The target is a PPPDE domain-containing protein from Dothideomycetidae.

Target sequence: MAHAPTMTTVHINIIVYKGSPLDYTQYRHTALWLRFADGSPSLLAHIIGPLGGFIFEWKQSSKPWETQRYAKTVDVGCLTVAATPTQTVQALQSTPIKNRDREFNCQTWVENALKRLKDAGFLSEEAYSKGVDGMVEAIAEAEAEDTEELE

Starting minibinder sequence: KKIISIAALYYIYRKYKKLSKEEKKEIIKEKKEEIEEVVEEIVKEYEEKGYKVEVHFDEDEIKYYLILNNSNGGGKKKKLKIWFLILIKILKR

A model of the two together, with the target as the first chain:
């Protein structure tokens, strides 16, 4: 017998992954990592696919840093209201996927998703600003981390 | 304090990649104090992650870089080019 889902505090992070072999910082991959205070499995939500063919994907991800491609975790903050995992994913999924825009990618999708949450009142201006600011710096650090190993 | 959008970041990156050494020298001349403050900020961020940090300036290539050493003295050193990050942090001020 199913019960109504339990609303809980939702924590949002941005996970930044190293880019593939193209040399622009804009090829770093970004995803939203959702953690739920009630102990529900953490979720990763992002868009995936080639340029012009992005689709929304979500999946359980308890340890997003456990990959060779992991670069950094950026803190955003908590939703201003309690929500279920399903409500949270559905809200993020509503973010338009602009496959006809040549400058649209996973980074702009994350920025847009956070802005939509802020505009709807579900994310504070402070959390939105901190998240976008941190993501921009994490992407800029990709240029820095294009480094040679030294002894 | 200003927020840079992703679109603005891409614009700044394209401009940065086209900077000549002479243009970089002019930026350093005009923004010396701001650069020093931002470099200190970057250094502190890496120190909080457990690194011992050396700051270097390459006068031939006109670029700033860091040498990162693990706090325990073992492992490999990393050389990080920080010019673009410096520019982004200055523009946010």
């Amino acid at each position: 017998m199913a019960h109504a889902p339990t609303m809980t505090t939702v924590h949002i992070n941005i996970i930044v992954y190293k880019g593939s072999p193209l040399d622009y910082t804009q090829y770093r991959h970004t995803a939203l990592w959702l953690r739920f205070a009630d102990g529900s499995p953490s979720l990763l939500a992002h868009i995936i696919g080639p340029l012009g063919g992005f689709i929304f994907e979500w999946k359980q991800s308890s340890k997003p840093w456990e990959t060779q491609r992991y670069a950094k975790t950026v803190d955003v903050g908590c939703l201003t209201v309690a929500a279920t995992p399903t409500q949270t994913v559905q809200a993020l999924q509503s973010t338009p996927i602009k496959n006809r825009d040549r400058e649209f990618n996973c980074q702009t999708w994350v920025e847009n998703a956070l802005k939509r949450l802020k505009d709807a009142g579900f994310l504070s201006e402070e959390a939105y600003s901190k998240g976008v600011d941190g993501m921009v710096e994490a992407i800029a650090e990709a240029e820095a981390e294009d480094t040679e190993e030294l002894e | 304090k200003k927020i840079i959008s992703i679109a603005a970041l891409y614009y700044i990156y394209r401009k940065y990649k086209k900077l000549s050494k002479e243009e970089k020298k002019e930026i350093i001349k005009e923004k010396k104090e701001e650069i020093e403050e931002v470099v200190e900020e970057i250094v502190k961020e890496y120190e909080e992650k457990g690194y011992k940090v050396e700051v270097h300036f390459d006068e031939d290539e006109i670029k700033y870089y860091l040498i990162l050493n693990n706090s325990n003295g073992g492992g490999k050193k990393k050389k990080l080019k920080i010019w673009f990050l410096i520019l982004i942090k200055i523009l946010k001020r």

All structures and effects on binding described here are computed predictions, not laboratory measurements.

Q: Round 1 tries I6N+L85E on the starting design, our reference. Binder Ile6 packs against target Gln107, Thr108, Glu111 and Met135, and binder Leu85 against target Glu141. Claim: the variant binds better. Agree or disagree?

A: Disagree; it is predicted to bind far worse, with no reliable pose. Asn6 may be too polar for its site, and Glu85 may repel target Glu141.

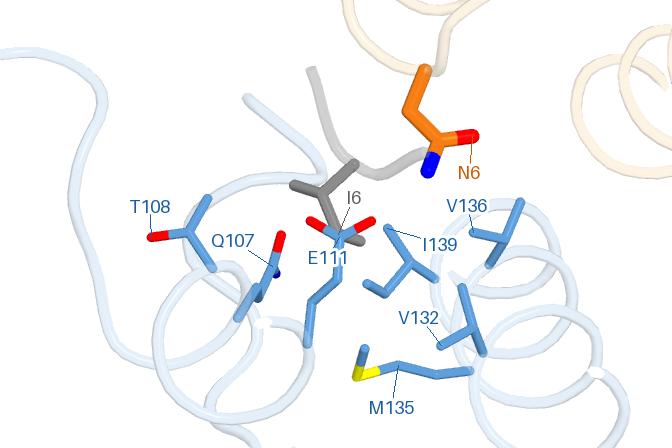
I6N near target Thr108, Glu111 and Met135, overlaid on the earlier pose, with the old side chain gray, the new orange and target residues blue. Dashes in these pictures mark polar contacts in a single prediction; the text counts only contacts that most of the models share.

Q: Round 2 tries I6L+K81F+F84I. Besides Ile6, this replaces binder Lys81, salt-bridged to target Asp146, and Phe84, which rests on target Ala140 and Glu143. Claim: variant and reference bind about equally. True or false?

A: False; predicted binding is worse. Leu6 keeps the old contacts, but Phe81 trades the salt bridge for packing on target Ala144, and Ile84 loses target Glu143. Those losses may explain the decline.

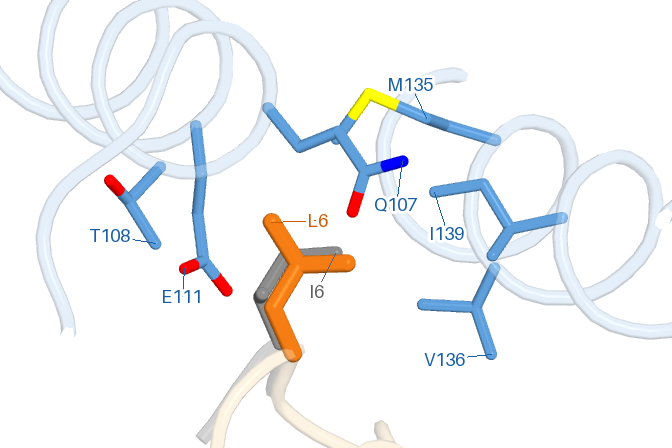
I6L beside target Gln107, Thr108, Glu111 and Met135.

Q: Round 3 tries I6N+K76R+I88V. Alongside Ile6, it changes binder Lys76, paired with target Glu149, and Ile88, which grazes target Val136 and Ala140. Does this weaken the interaction?

A: Yes, greatly in the prediction, and no dependable pose emerges. The other mutations are conservative, so suspicion falls on Asn6, shared with round 1.

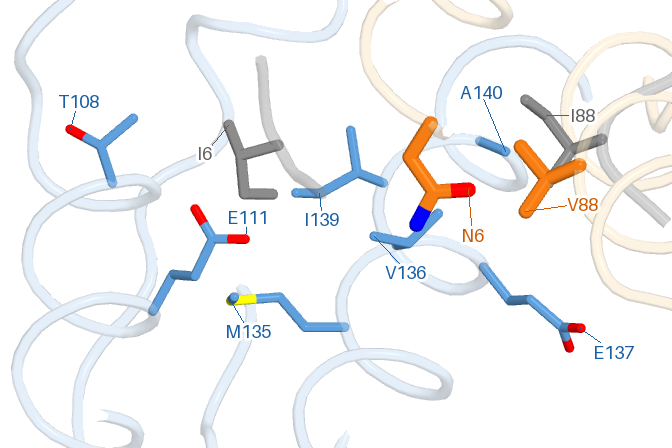
I6N+I88V on the earlier pose, near target Met135, Val136 and Ala140.

Q: Round 4 tries I3R+E45P+K92V. Binder Ile3 packs on target Ser129 and Val132, Glu45 lies near the like-charged target Glu137 and Glu141, and Lys92 bridges target Asp133 and Glu137. Should we expect improvement?

A: No, expect a decline. Arg3 contacts target Tyr128, Ser129 and Asp133 but leaves Val132, while Val92 cannot form salt bridges. Pro45 removes a repulsion but may distort the binder's second helix.

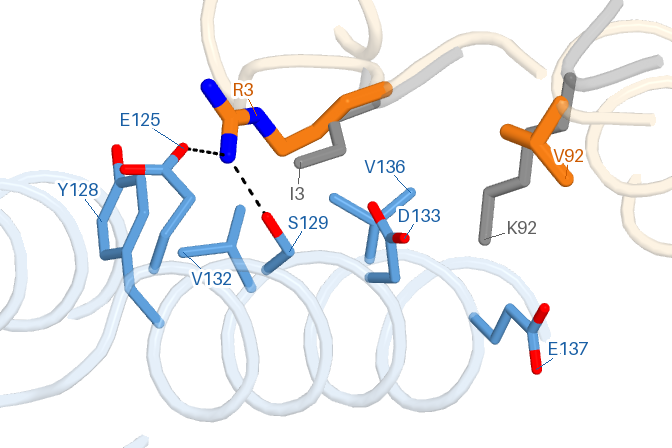
I3R+K92V with target Ser129, Val132, Asp133 and Glu137.

Q: Round 5 tries I4Y+S5A+E45Y. In the binder's opening loop, Ile4 packs on target Val136 and Ser5 brushes target Glu111; Glu45 faces the same acidic pair. Which way, if any, does binding move?

A: Sharply downward, by prediction. With no trustworthy pose the cause is unclear, though tyrosine may be too bulky beside target Val136.

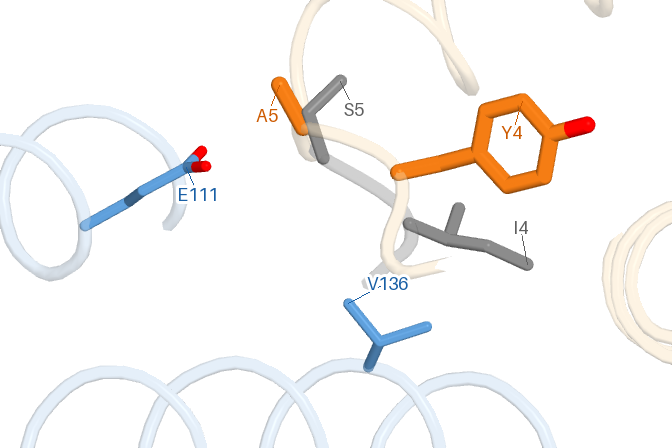
I4Y+S5A near target Glu111 and Val136.

Q: Round 6 tries A7L+Y46K+K81N. Binder Ala7 has no steady contact, Tyr46 skims target Glu141 and Glu145, and Lys81 pairs with target Asp146. Does binding improve?

A: Yes, predicted binding improves, and this variant becomes the reference. Leu7 reaches target Glu103, and Asn81 forms a backbone hydrogen bond with target Ala144. Lys46 makes only light contact, but its charge plausibly suits its acidic neighbours. Any of these could contribute.

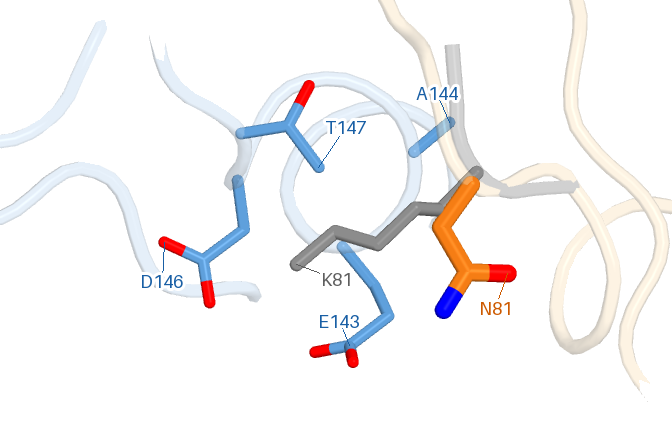
K81N beside target Ala144 and Asp146.

Q: Round 7 tries Y13I+F84Y. Binder Tyr13 hydrogen-bonds to target Glu143, and Phe84 packs on target Ala140 and Glu143. Claim: the variant binds better than the reference. Agree or disagree?

A: Agree; it is predicted to bind better and becomes the reference. Ile13 packs on target Thr25, while Tyr84 only grazes its old partners. Binder Ile6, Leu9 and Ile88 gain contacts with target Val136, Ala140 and Glu137 respectively, suggesting a snugger fit along that helix.

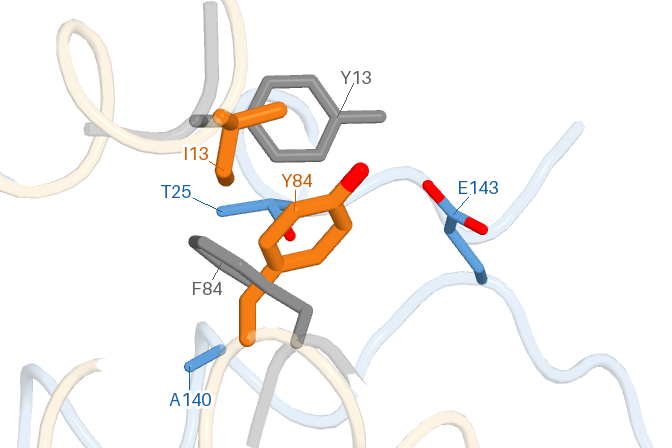
Y13I+F84Y with target Thr25, Ala140 and Glu143.

Q: Round 8 tries I3M+S5T+H56G. Binder Ile3 rests on target Tyr128, Ser129 and Val132, Ser5 brushes target Glu111 and Val136, and His56 has no steady contact. Claim: variant and reference bind about equally. True or false?

A: True, as modelled, and the reference stays. Met3 and Thr5 reproduce the old contacts, probably because each resembles the residue it replaces, and Gly56 makes none.

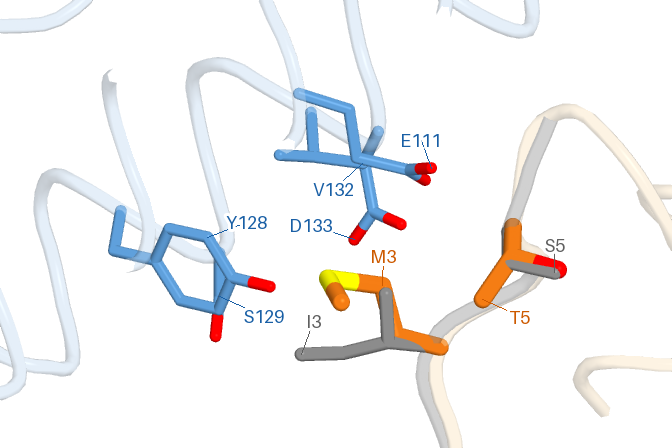
I3M+S5T near target Glu111, Tyr128, Ser129 and Val132.

Q: Round 9 tries K76R+L80H+L85N. Binder Lys76 now lacks a steady partner, while Leu80 and Leu85 pack on target Glu141 and Glu137 respectively. Does this weaken the interaction?

A: Yes, it is predicted to weaken. Arg76 gains a salt bridge to target Glu149, and His80 and Asn85 keep their partners, but binder Ile88 loses target Glu137. Polar side chains may pack less well here than leucines.

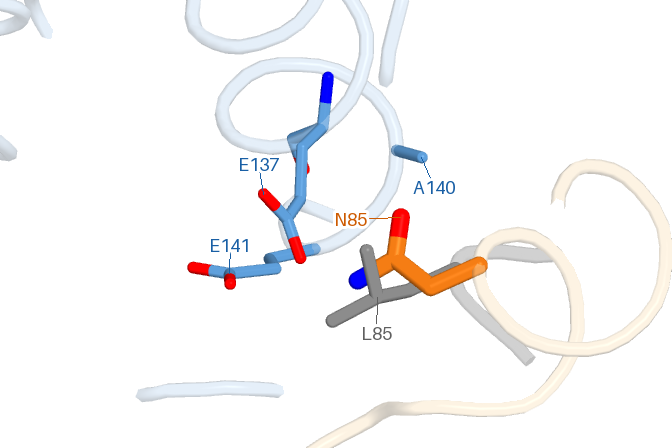
L85N beside target Glu137, Ala140 and Glu141.

Q: Round 10 tries S5A+L85S+K89F. Binder Ser5 lightly touches target Glu111 and Val136. Leu85 and Lys89 both pack on target Glu137, the lysine also forming a salt bridge. Should we expect improvement?

A: No, expect a steep decline, with no reliable pose. Losing both the leucine's bulk and the lysine's charge may undo the hold on target Glu137, although Ala5 also appeared in round 5.

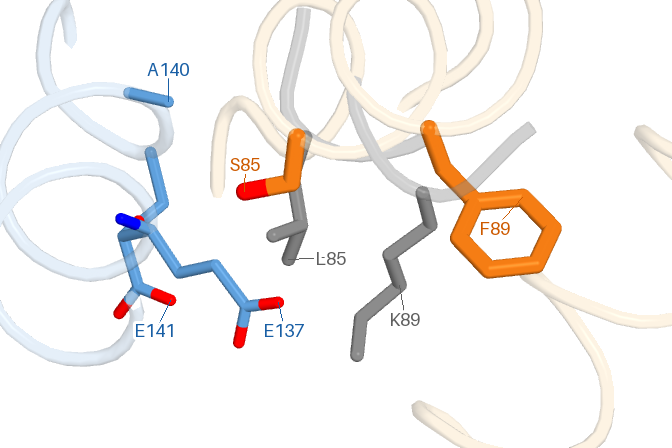
L85S+K89F on the earlier pose, near target Glu137 and Glu141.

Q: Round 11 tries Y10Q+K92R. Binder Tyr10 packs on target Gln26 and hydrogen-bonds to Asn105 and Gln107; binder Lys92 bridges target Asp133 and Glu137. Which way, if any, does binding move?

A: Downward, the prediction says. Arg92 keeps the salt bridges and adds a hydrogen bond to the backbone of target Asp133. Gln10 loses the ring's packing and the hydrogen bonds, making it the likelier cause.

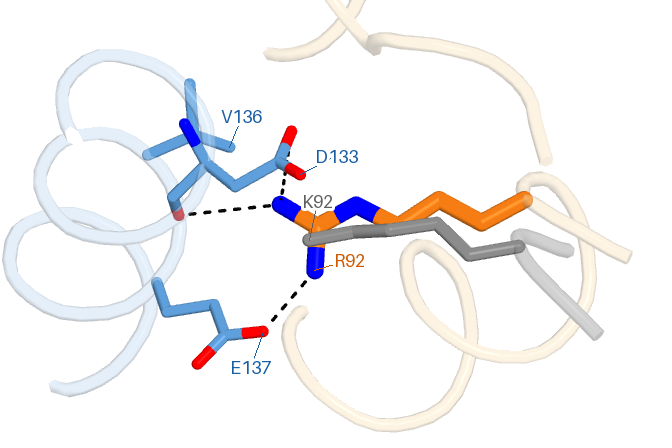
K92R with target Asp133, Val136 and Glu137.

Q: Round 12 tries L9M+R14Q+K78L. Binder Leu9 packs on target Val136, Ile139 and Ala140, Arg14 pairs with target Glu103, and Lys78 sits near target Lys18. Does binding improve?

A: No, computed binding worsens. Met9 keeps the packing and adds target Thr25, and Leu78 removes a like-charge pairing. Gln14, however, loses the salt bridge, which may outweigh those gains.

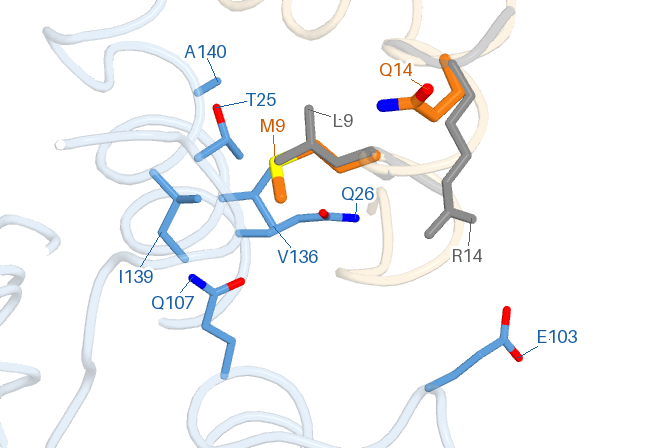
L9M+R14Q with target Thr25, Glu103, Val136 and Ile139.

Q: Round 13 tries S5I+Y10D+I13E. Binder Ser5 skims target Glu111 and Val136, Tyr10 engages target Gln26, Asn105 and Gln107, and Ile13 rests on target Thr25. Claim: the variant binds better. Agree or disagree?

A: Disagree; predicted binding is far worse, and no convincing pose remains. Replacing packing residues with acids near target Glu103 and Glu143 probably adds repulsion to the lost contacts.

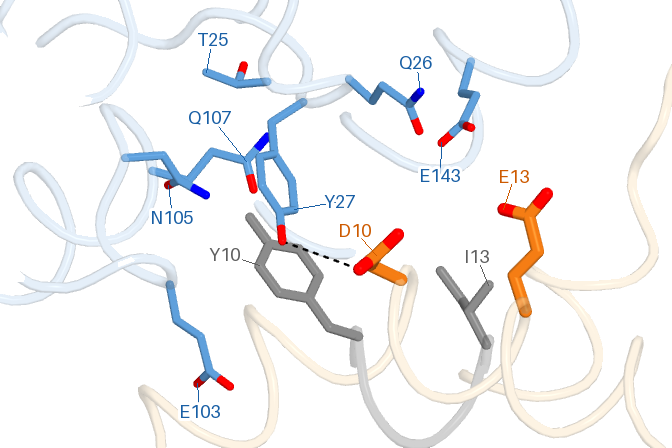
Y10D+I13E near target Thr25, Gln26, Glu103 and Glu143.

Q: Round 14 tries K77G+K78Y+L85A. Binder Lys77 grazes target Leu150 and Glu151, Lys78 neighbours target Lys18, and Leu85 packs on target Glu137. Claim: variant and reference bind about equally. True or false?

A: False; the variant is predicted to bind worse. Gly77 and Tyr78 make no steady contact, and Ala85 merely brushes target Ala140. Binder Tyr84 gains a hydrogen bond to target Glu145, but that apparently cannot offset losses such as the leucine's packing.

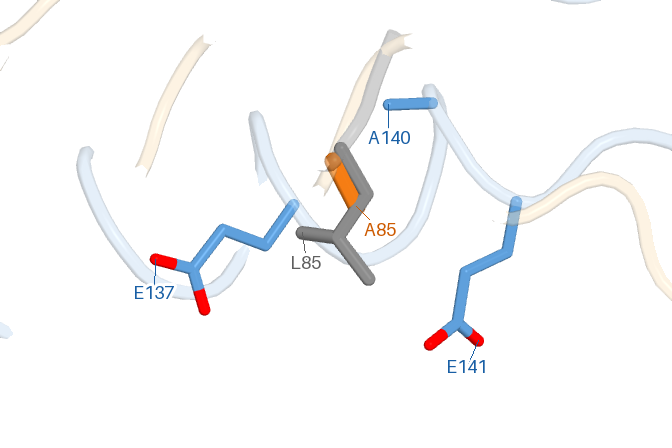
L85A beside target Glu137, Ala140 and Glu141.

Q: Round 15 tries S5T+I6V+K49E. Binder Ser5 skims target Glu111 and Val136, and Lys49 has no steady contact. Binder Ile6 packs on target Gln107, Thr108, Glu111, Met135 and Val136, its backbone hydrogen-bonded to Glu111. Does this weaken the interaction?

A: No, the predicted interaction tightens, giving a new reference. Thr5 packs on target Glu111, and Val6 keeps the hydrogen bond while releasing target Met135 and Val136. Glu49 has no steady partner. Binder Leu7 gains target Thr108, and binder Lys17 and Tyr84 engage target Glu145. The smaller valine may let the helix settle differently, but no mutation is isolated.

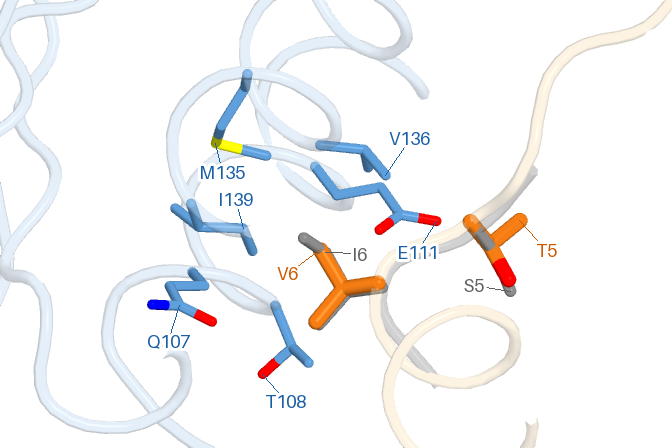
I6V+S5T with target Gln107, Thr108, Glu111 and Met135.

Q: Round 16 tries I3M+K15M+W83Q. Binder Ile3 packs on target Ser129 and Val132, while Lys15 and Trp83 make no steady contact. Should we expect improvement?

A: No, expect no meaningful change; the reference stays. Met3 adds target Tyr128, Met15 and Gln83 find no partner, and binder Lys17 and Tyr84 lose packing on target Glu145. These small shifts may cancel.

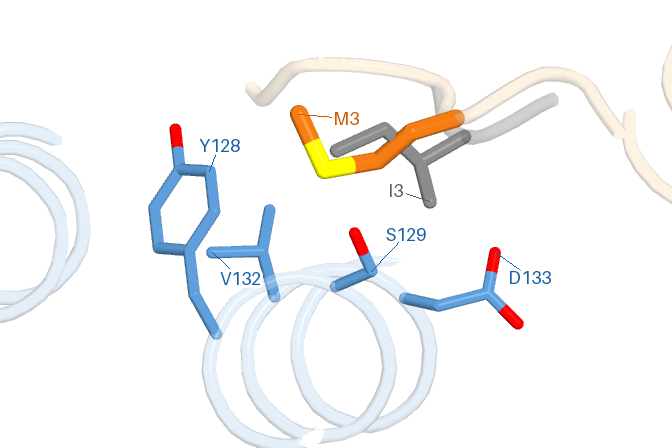
I3M beside target Tyr128, Ser129 and Val132.

The best design comes from round 15 and carries S5T+I6V+A7L+Y13I+Y46K+K49E+K81N+F84Y. It is predicted to bind far better than the start, with a confidently modelled interface.

Final sequence: KKIITVLALYYIIRKYKKLSKEEKKEIIKEKKEEIEEVVEEIVKEKEEEGYKVEVHFDEDEIKYYLILNNSNGGGKKKKLNIWYLILIKILKR

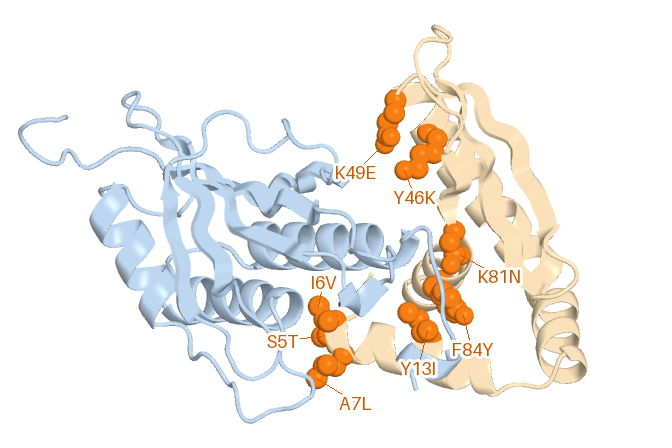
The final complex, with the target pale blue, the binder pale orange and the changed side chains as orange spheres.

Because mutations came in groups, the lessons are inferences. In the binder's opening loop and first helix, the predictions favor aliphatic side chains: isoleucine or methionine at 3 against target Val132, isoleucine at 4 and leucine at 9 against target Val136, valine at 6 beside target Thr108 and Glu111, leucine at 7 on target Glu103, and isoleucine at 13 on target Thr25. They also favor a small hydroxyl-bearing residue at binder position 5, and tyrosine at 10 for hydrogen bonds to target Asn105 and Gln107.

Against the target's acidic residues, the predictions favor positive charge: binder Arg14 with target Glu103, Lys17 and Lys63 with target Glu145, Lys46 with target Glu141, and Lys89 and Lys92 with target Glu137, the latter also reaching Asp133. Binder Leu80, Leu85 and Ile88 supply packing around target Glu137 and Glu141, and binder Tyr84 hydrogen-bonds to target Glu145.

The predictions argue against asparagine at binder position 6, acids at 10 and 13, small or polar replacements for Leu85, and removing the charge at 14, 89 or 92.